# Nanobody mutants against a DUF1330 domain-containing protein

The target is a DUF1330 domain-containing protein from Pseudomonadota.

Target sequence: MAAYVIGALTVHHTDWQQEYGAKMPALIQKHGGKLLARAPAGQLEGEALLHGLTVMIEFPTQAQAQAWHADPEHLPLRKLRQGGSHMDMMLVDGL

Starting nanobody, the first reference: EVQLLESGGGEVQPGGSLRLSCAASGFTIRYNIMSWYRQAPGKQREWVSTIERGDRTFYAESVKGRFTISRDNAKNTLYLQMSSLRAEDTAVYYCAKADPNASNPWLDSFSWGQGTLVTVKP

This is the structural model for those sequences.
Amino acid sequence: MAAYVIGALTVHHTDWQQEYGAKMPALIQKHGGKLLARAPAGQLEGEALLHGLTVMIEFPTQAQAQAWHADPEHLPLRKLRQGGSHMDMMLVDGL
Amino acid sequence: EVQLLESGGGEVQPGGSLRLSCAASGFTIRYNIMSWYRQAPGKQREWVSTIERGDRTFYAESVKGRFTISRDNAKNTLYLQMSSLRAEDTAVYYCAKADPNASNPWLDSFSWGQGTLVTVKP
């Protein structure tokens, strides 16, 4: 079953994005993932659950999503992103 | 077309207060991440504060506890309440809206206002 990493990203500054954007796609691909979305969410009903830019990444399995997040290569990239942004991130199983 | 117009700048003594406004048009401020930046003479533009859709707020360490970002959704206007102002707060302050870059989904592009000058006298 596919798994989805869904995040809310609030960007404070962009000086980290060139390096992050150059390296993170390969790390996502290493674990079989694919970036599906990175955009502001429109509210259709109810109260907003995600704030900021909504990020969606698909992985073939939950284990691969967790391996991507736990990969030691992710640590320096996470520190880069956290230095100029705030992110709330969750993992959701697909059907 | 996205337009941002800052106002409320001026001269103030150390320890004083000012409230900056940013009138937005071409989009609904309520549903967007909005930020304040500032640029002192001879320096690079630096991030000051951000408010996100759920009204969570974020501040640069240098202004935390002294500045408050807020918005009035009915007036489509972003605010920065500045207090306990110091000489190092002297800068042109810019209102900004970030969107994902159309050519590179890993980058964001900013829409900027023209800025409003804040001068804190020695």

All structures and binding effects described here are predicted by computation, not measured.

## 1. R53→S

Problem: How does R53→S, in the binder's CDR2, compare with the starting design?

Solution: It ranks better and becomes the reference. The arginine hydrogen bonds to the backbone of target A41, whereas serine bonds to that of target G52. Binder E52 also loses its hydrogen bond to target T10. A compact side chain may simply fit here more easily than a long one.

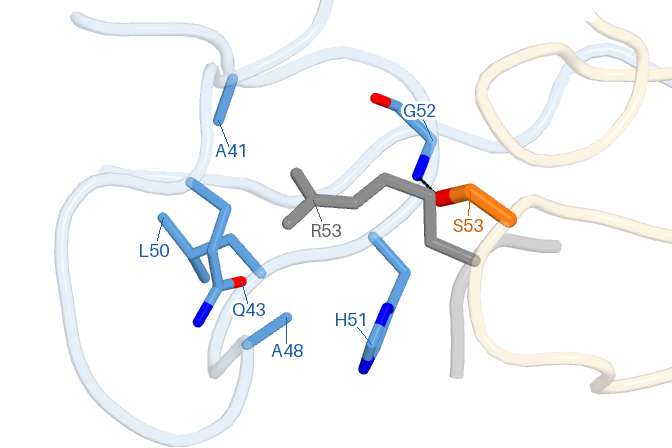
R53→S near target A41, H51 and G52, with the old side chain gray, the new one orange and target residues blue. Dashes in these pictures mark polar contacts in a single prediction; some don't hold up in repeat predictions, and the text doesn't count them.

## 2. W106→F

Problem: What does W106→F do in CDR3?

Solution: The replacement is computed to be unfavorable, so tryptophan stays. W106 lies against the target's helical residues Y20, G21, M24, P25 and I28, and against L35 on a strand. The mutant cannot be placed reliably on the target, leaving its contacts unknown. Plausibly, this broad, mostly nonpolar patch suits the larger ring system.

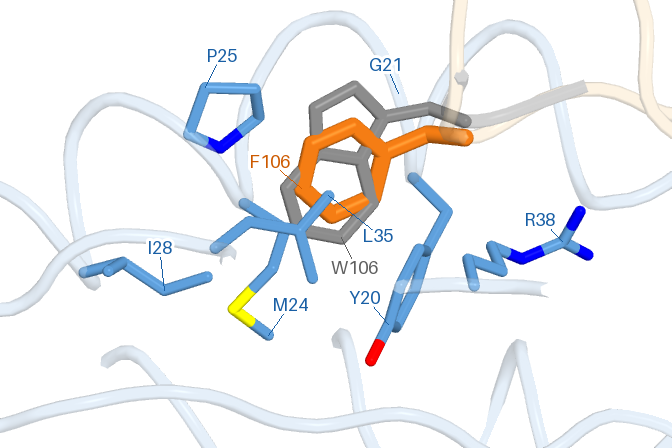
W106→F with target Y20, G21, M24, P25, I28 and L35.

## 3. F58→W

Problem: How does the binder fare with F58→W in CDR2?

Solution: This mutant ranks better and is carried forward. Both rings rest on target T10, H12 and H86, so the contacts alone do not explain the gain. The larger indole may cover the same surface more fully.

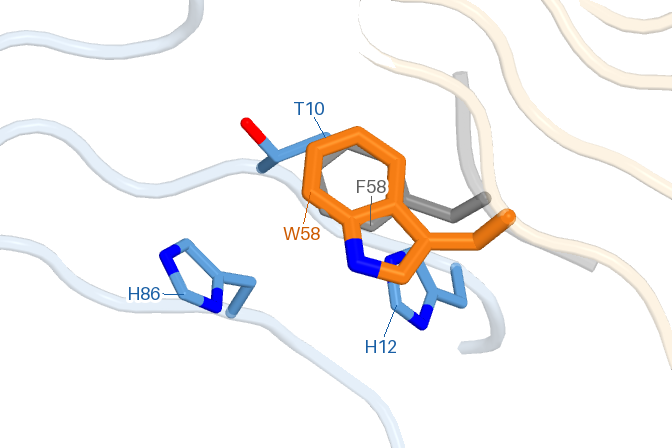
F58→W beside target T10, H12 and H86.

## 4. A98→L

Problem: What follows from A98→L in CDR3?

Solution: It ranks far better and becomes the reference. Alanine makes no consistent contact with the target, while leucine reaches V11 on a target strand, probably filling a hydrophobic gap.

Other contacts shift too. Binder R56 settles against target H86, and binder P105 meets target L35 and takes over from binder L107 in making a backbone hydrogen bond to target R38. Binder P100 loses contact with target P40.

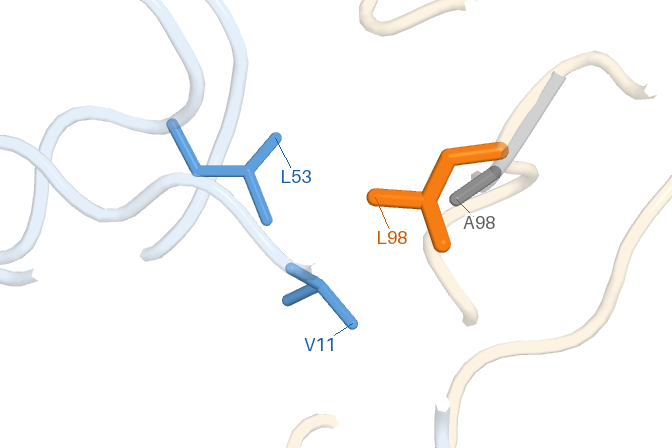
A98→L with target V11 and L53.

## 5. S53→L

Problem: Where does S53→L, in CDR2, rank against the reference?

Solution: It ranks worse, and serine is kept. Serine hydrogen bonds to target H51 and the backbone of target G52, but leucine only grazes them. Binder R56 also loses its hydrogen bond and packing with target H86. The extra bulk may sit poorly against the target loop and disturb the rest of CDR2.

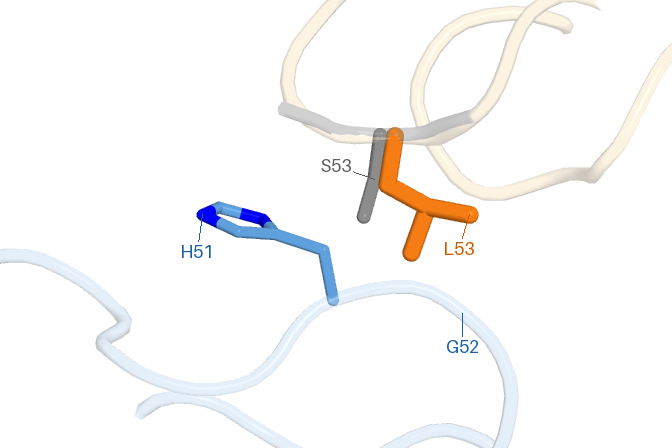
S53→L next to target H51 and G52.

## 6. S35→D

Problem: What is the effect of S35→D in CDR1?

Solution: It is computed to be strongly unfavorable and is dropped. Serine just brushes target H12, and aspartate finds no lasting partner. Binder I33, W47 and T50 lose their packing against target T10, H13 and H12, respectively.

New contacts form, from binder E52 to the backbone of target G52, binder W58 to target H51 and binder P100 to target P40, but do not compensate. A likely reading is that an unpaired charge is costly to bury here and shifts the binder's pose.

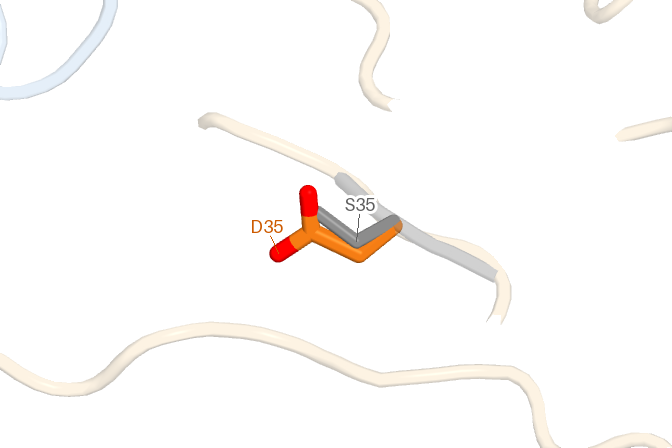
S35→D, with the old binder laid onto the new pose and no target residue close enough to draw.

## 7. Y31→K and E52→N

Problem: What happens when Y31→K in CDR1 is paired with E52→N in CDR2?

Solution: The mutant ranks better, and both replacements enter the reference. Binder Y31 only skims target P40, and lysine has no regular contact. Binder E52 lies against target T10 and H51, while asparagine gives up H51, stays against T10 and hydrogen bonds to it. That bond from a neutral amide could account for the gain, but neither replacement is tested alone, so neither can take the credit.

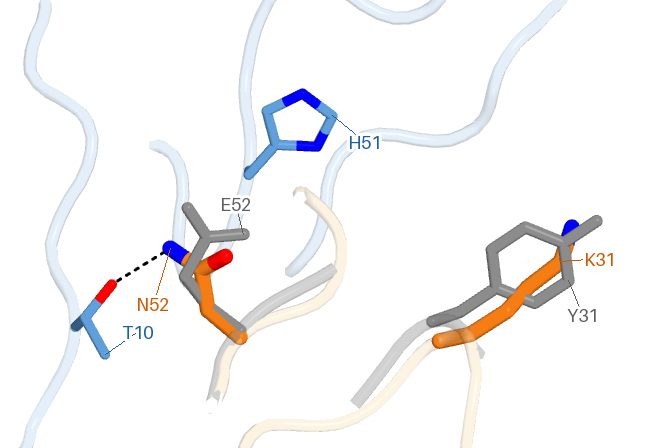
E52→N and Y31→K, with target T10 and H51.

## 8. S53→G

Problem: How does S53→G, which removes a CDR2 side chain, compare?

Solution: It ranks about the same, and the reference keeps serine. Glycine lacks serine's hydrogen bonds to target H51 and G52 and makes only faint contact with H51. Those bonds therefore seem to add little, and small size may be serine's real advantage.

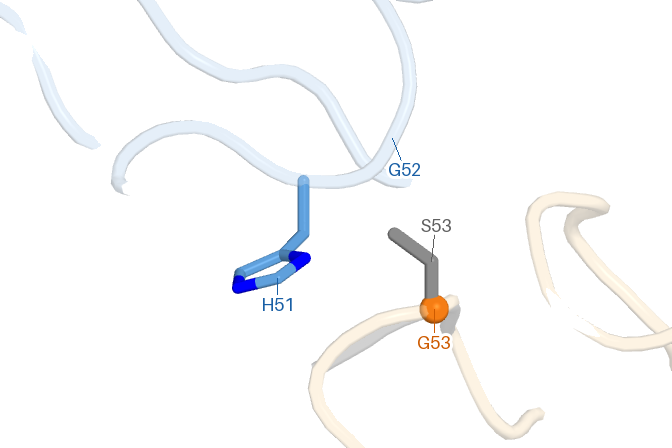
S53→G beside target H51 and G52.

## 9. W58→S

Problem: What comes of W58→S in CDR2?

Solution: The replacement is computed to be unfavorable and is not kept. Tryptophan spans target T10, H12 and H86, whereas serine reaches only H12, to which it hydrogen bonds. The new bond apparently cannot repay the loss of a broad aromatic face.

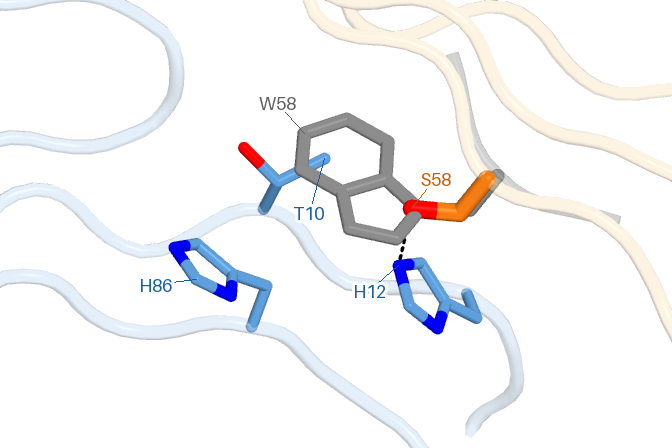
W58→S with target T10, H12 and H86.

## 10. W58→Y and W106→F

Problem: How do W58→Y in CDR2 and W106→F in CDR3 fare together?

Solution: The pair ranks worse, so both tryptophans remain. Tyrosine still covers target T10, H12 and H86, and phenylalanine holds most of the helical patch but misses target I28. Binder S53 loses its hydrogen bond to target H51 and binder R56 its hold on target H86, while binder P105 gains packing against target R38.

Because W106→F is unfavorable alone in mutant 2, it may explain this result too. The separate effect of W58→Y is unknown.

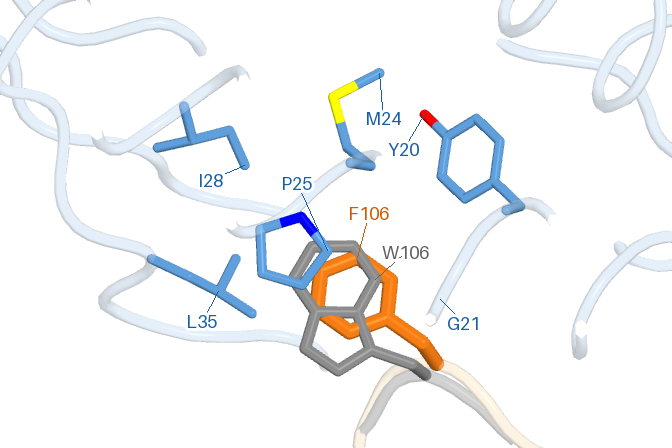
W106→F among target Y20, G21, M24, P25, I28 and L35.

## 11. P100→F

Problem: What does P100→F change in CDR3?

Solution: It is computed to be about neutral, and proline stays. Proline touches target L53, and phenylalanine extends this to target A39 and P40. Binder P105 gains packing against target R38, while binder S53 loses its hydrogen bond to the backbone of target G52. Touching more of the target brings no clear predicted benefit here.

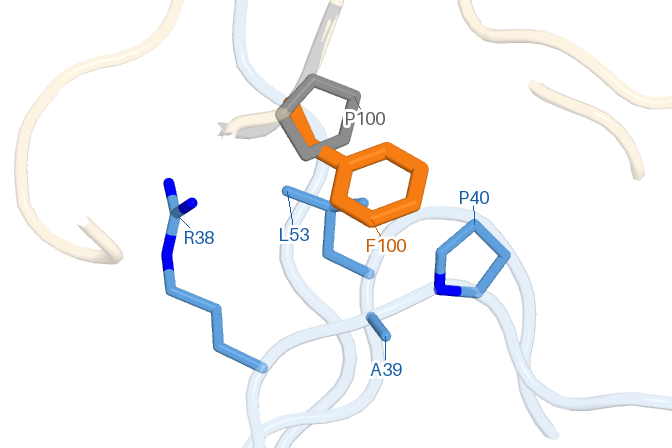
P100→F near target R38, A39, P40 and L53.

## 12. S53→N

Problem: How does the binder respond to S53→N in CDR2?

Solution: The mutant ranks roughly level with the reference, which is retained. Asparagine keeps the hydrogen bond to the backbone of target G52 and leans on target H51 without bonding to it. Binder G54 loses its backbone hydrogen bond to that histidine. As with glycine, the exact bonding pattern seems to matter little while the side chain stays modest in size.

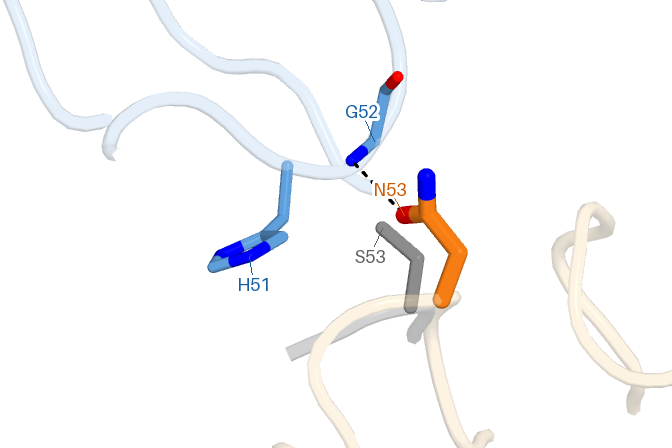
S53→N with target H51 and G52.

## 13. D108→H

Problem: What is the outcome of D108→H in CDR3?

Solution: It ranks worse, and aspartate is kept. D108 forms a salt bridge with target R38, lies against target Q17 and hydrogen bonds to Q17 through both side chain and backbone. Histidine retains only the backbone bond and touches target L53 instead.

Binder L98, P100 and W106 gain contact with target L53, P40 and R38, respectively, while binder S53 loses its bond to target G52 and binder P105 leaves target L35. The added packing probably cannot replace the charge pairing and side-chain hydrogen bond.

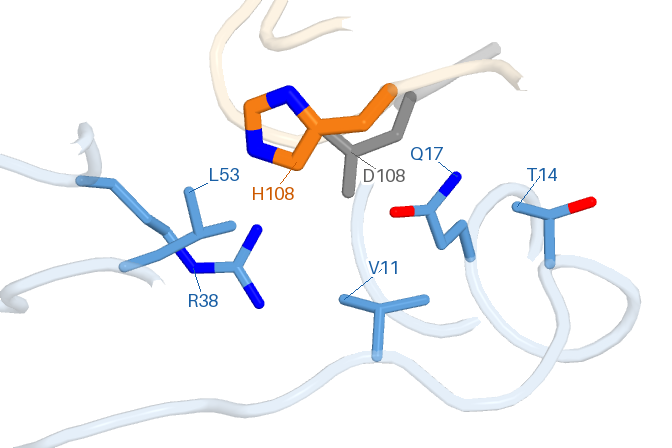
D108→H with target Q17, R38 and L53.

## 14. P100→L

Problem: Where does P100→L, in CDR3, rank?

Solution: It ranks about the same and is not carried forward. Leucine meets target L53 just as proline does, and binder I33 now touches that residue as well. Together with mutant 11, this suggests that the position accepts varied nonpolar side chains and does not depend on proline's rigidity.

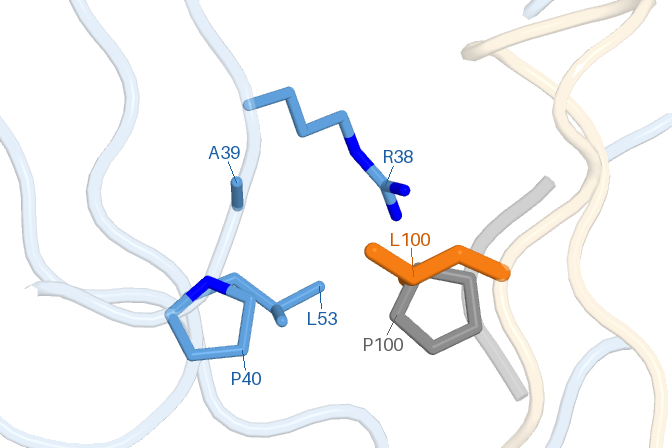
P100→L beside target R38, A39, P40 and L53.

## 15. F110→Y

Problem: What results from F110→Y, which adds a hydroxyl in CDR3?

Solution: The computed effect is roughly neutral, so phenylalanine remains. Either ring rests on target T14, and tyrosine adds a hydrogen bond to the backbone of target H12. That bond may only repay the cost of taking the hydroxyl out of water.

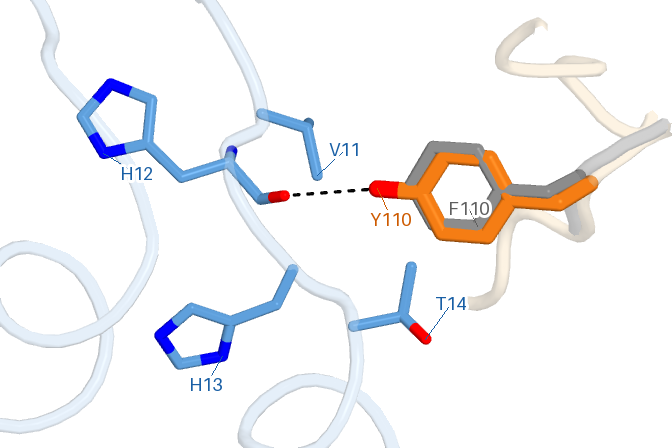
F110→Y near target V11, H12, H13 and T14.

## 16. L98→I

Problem: How does L98→I, a swap between isomers in CDR3, compare?

Solution: It is computed to be unfavorable, and leucine stays. Both side chains contact target V11, and binder L107 even gains contact with target Q17, so the contacts do not account for the drop. Isoleucine branches closer to the backbone and may fit the space less well.

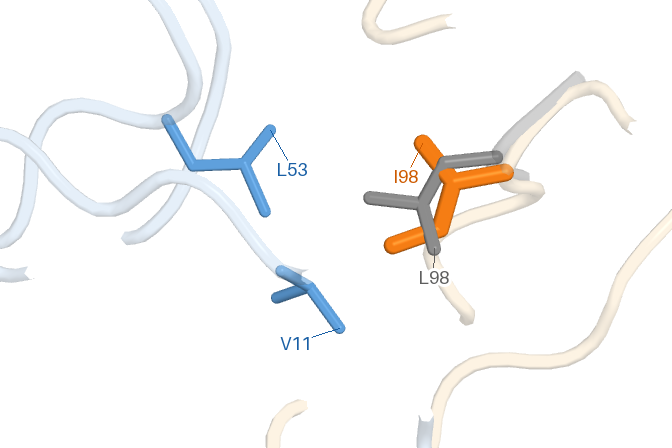
L98→I with target V11 and L53.

## 17. S35→T

Problem: What does S35→T do in CDR1?

Solution: The ranking is essentially unchanged, and serine is retained. Threonine brushes target V11 as well as H12, and binder T50 gains a hydrogen bond to target H12. An extra methyl group is tolerated, which supports the idea that aspartate's charge is the difficulty in mutant 6.

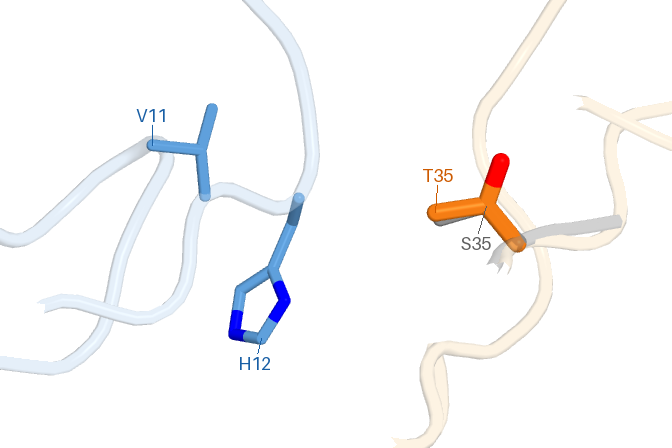
S35→T next to target V11 and H12.

## What the predictions favor

The best design carries Y31→K, E52→N, R53→S, F58→W and A98→L. It ranks far better than the start, and its interface is predicted with confidence.

Final sequence: EVQLLESGGGEVQPGGSLRLSCAASGFTIRKNIMSWYRQAPGKQREWVSTINSGDRTWYAESVKGRFTISRDNAKNTLYLQMSSLRAEDTAVYYCAKLDPNASNPWLDSFSWGQGTLVTVKP

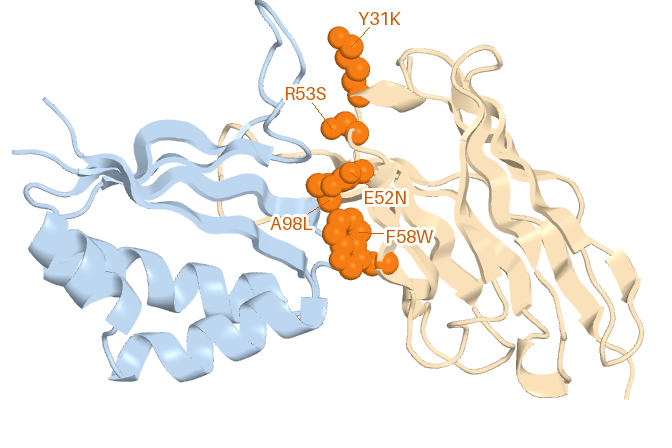
The whole final complex, with the target pale blue, the binder pale orange and side chains that differ from the start as orange spheres.

The predictions favor large, well-fitted side chains at the main packing sites. Binder W106 covers the target's helical patch from Y20 to I28 along with L35, and binder W58 spans target T10, H12 and H86. Leucine at binder position 98, against target V11, gives the largest single predicted gain.

Among polar contacts, they favor aspartate at binder position 108, facing target Q17 and R38. Binder N52, bonded to target T10, is supported only as a pair with K31. Binder position 53 does best with a compact residue such as serine, glycine or asparagine, and position 35 with a small, uncharged one such as serine or threonine. Binder Y37 and W47 against target H12 and H13, and binder R56 against target H86 and D88, also belong to the modelled interface, but no mutant tests them.

In the binder, the predictions argue against a negative charge at 35, leucine or arginine at 53, shrinking either tryptophan, alanine or isoleucine at 98, and histidine at 108. Extra contacts from positions 100 and 110 are tolerated but bring no clear gain in predicted binding.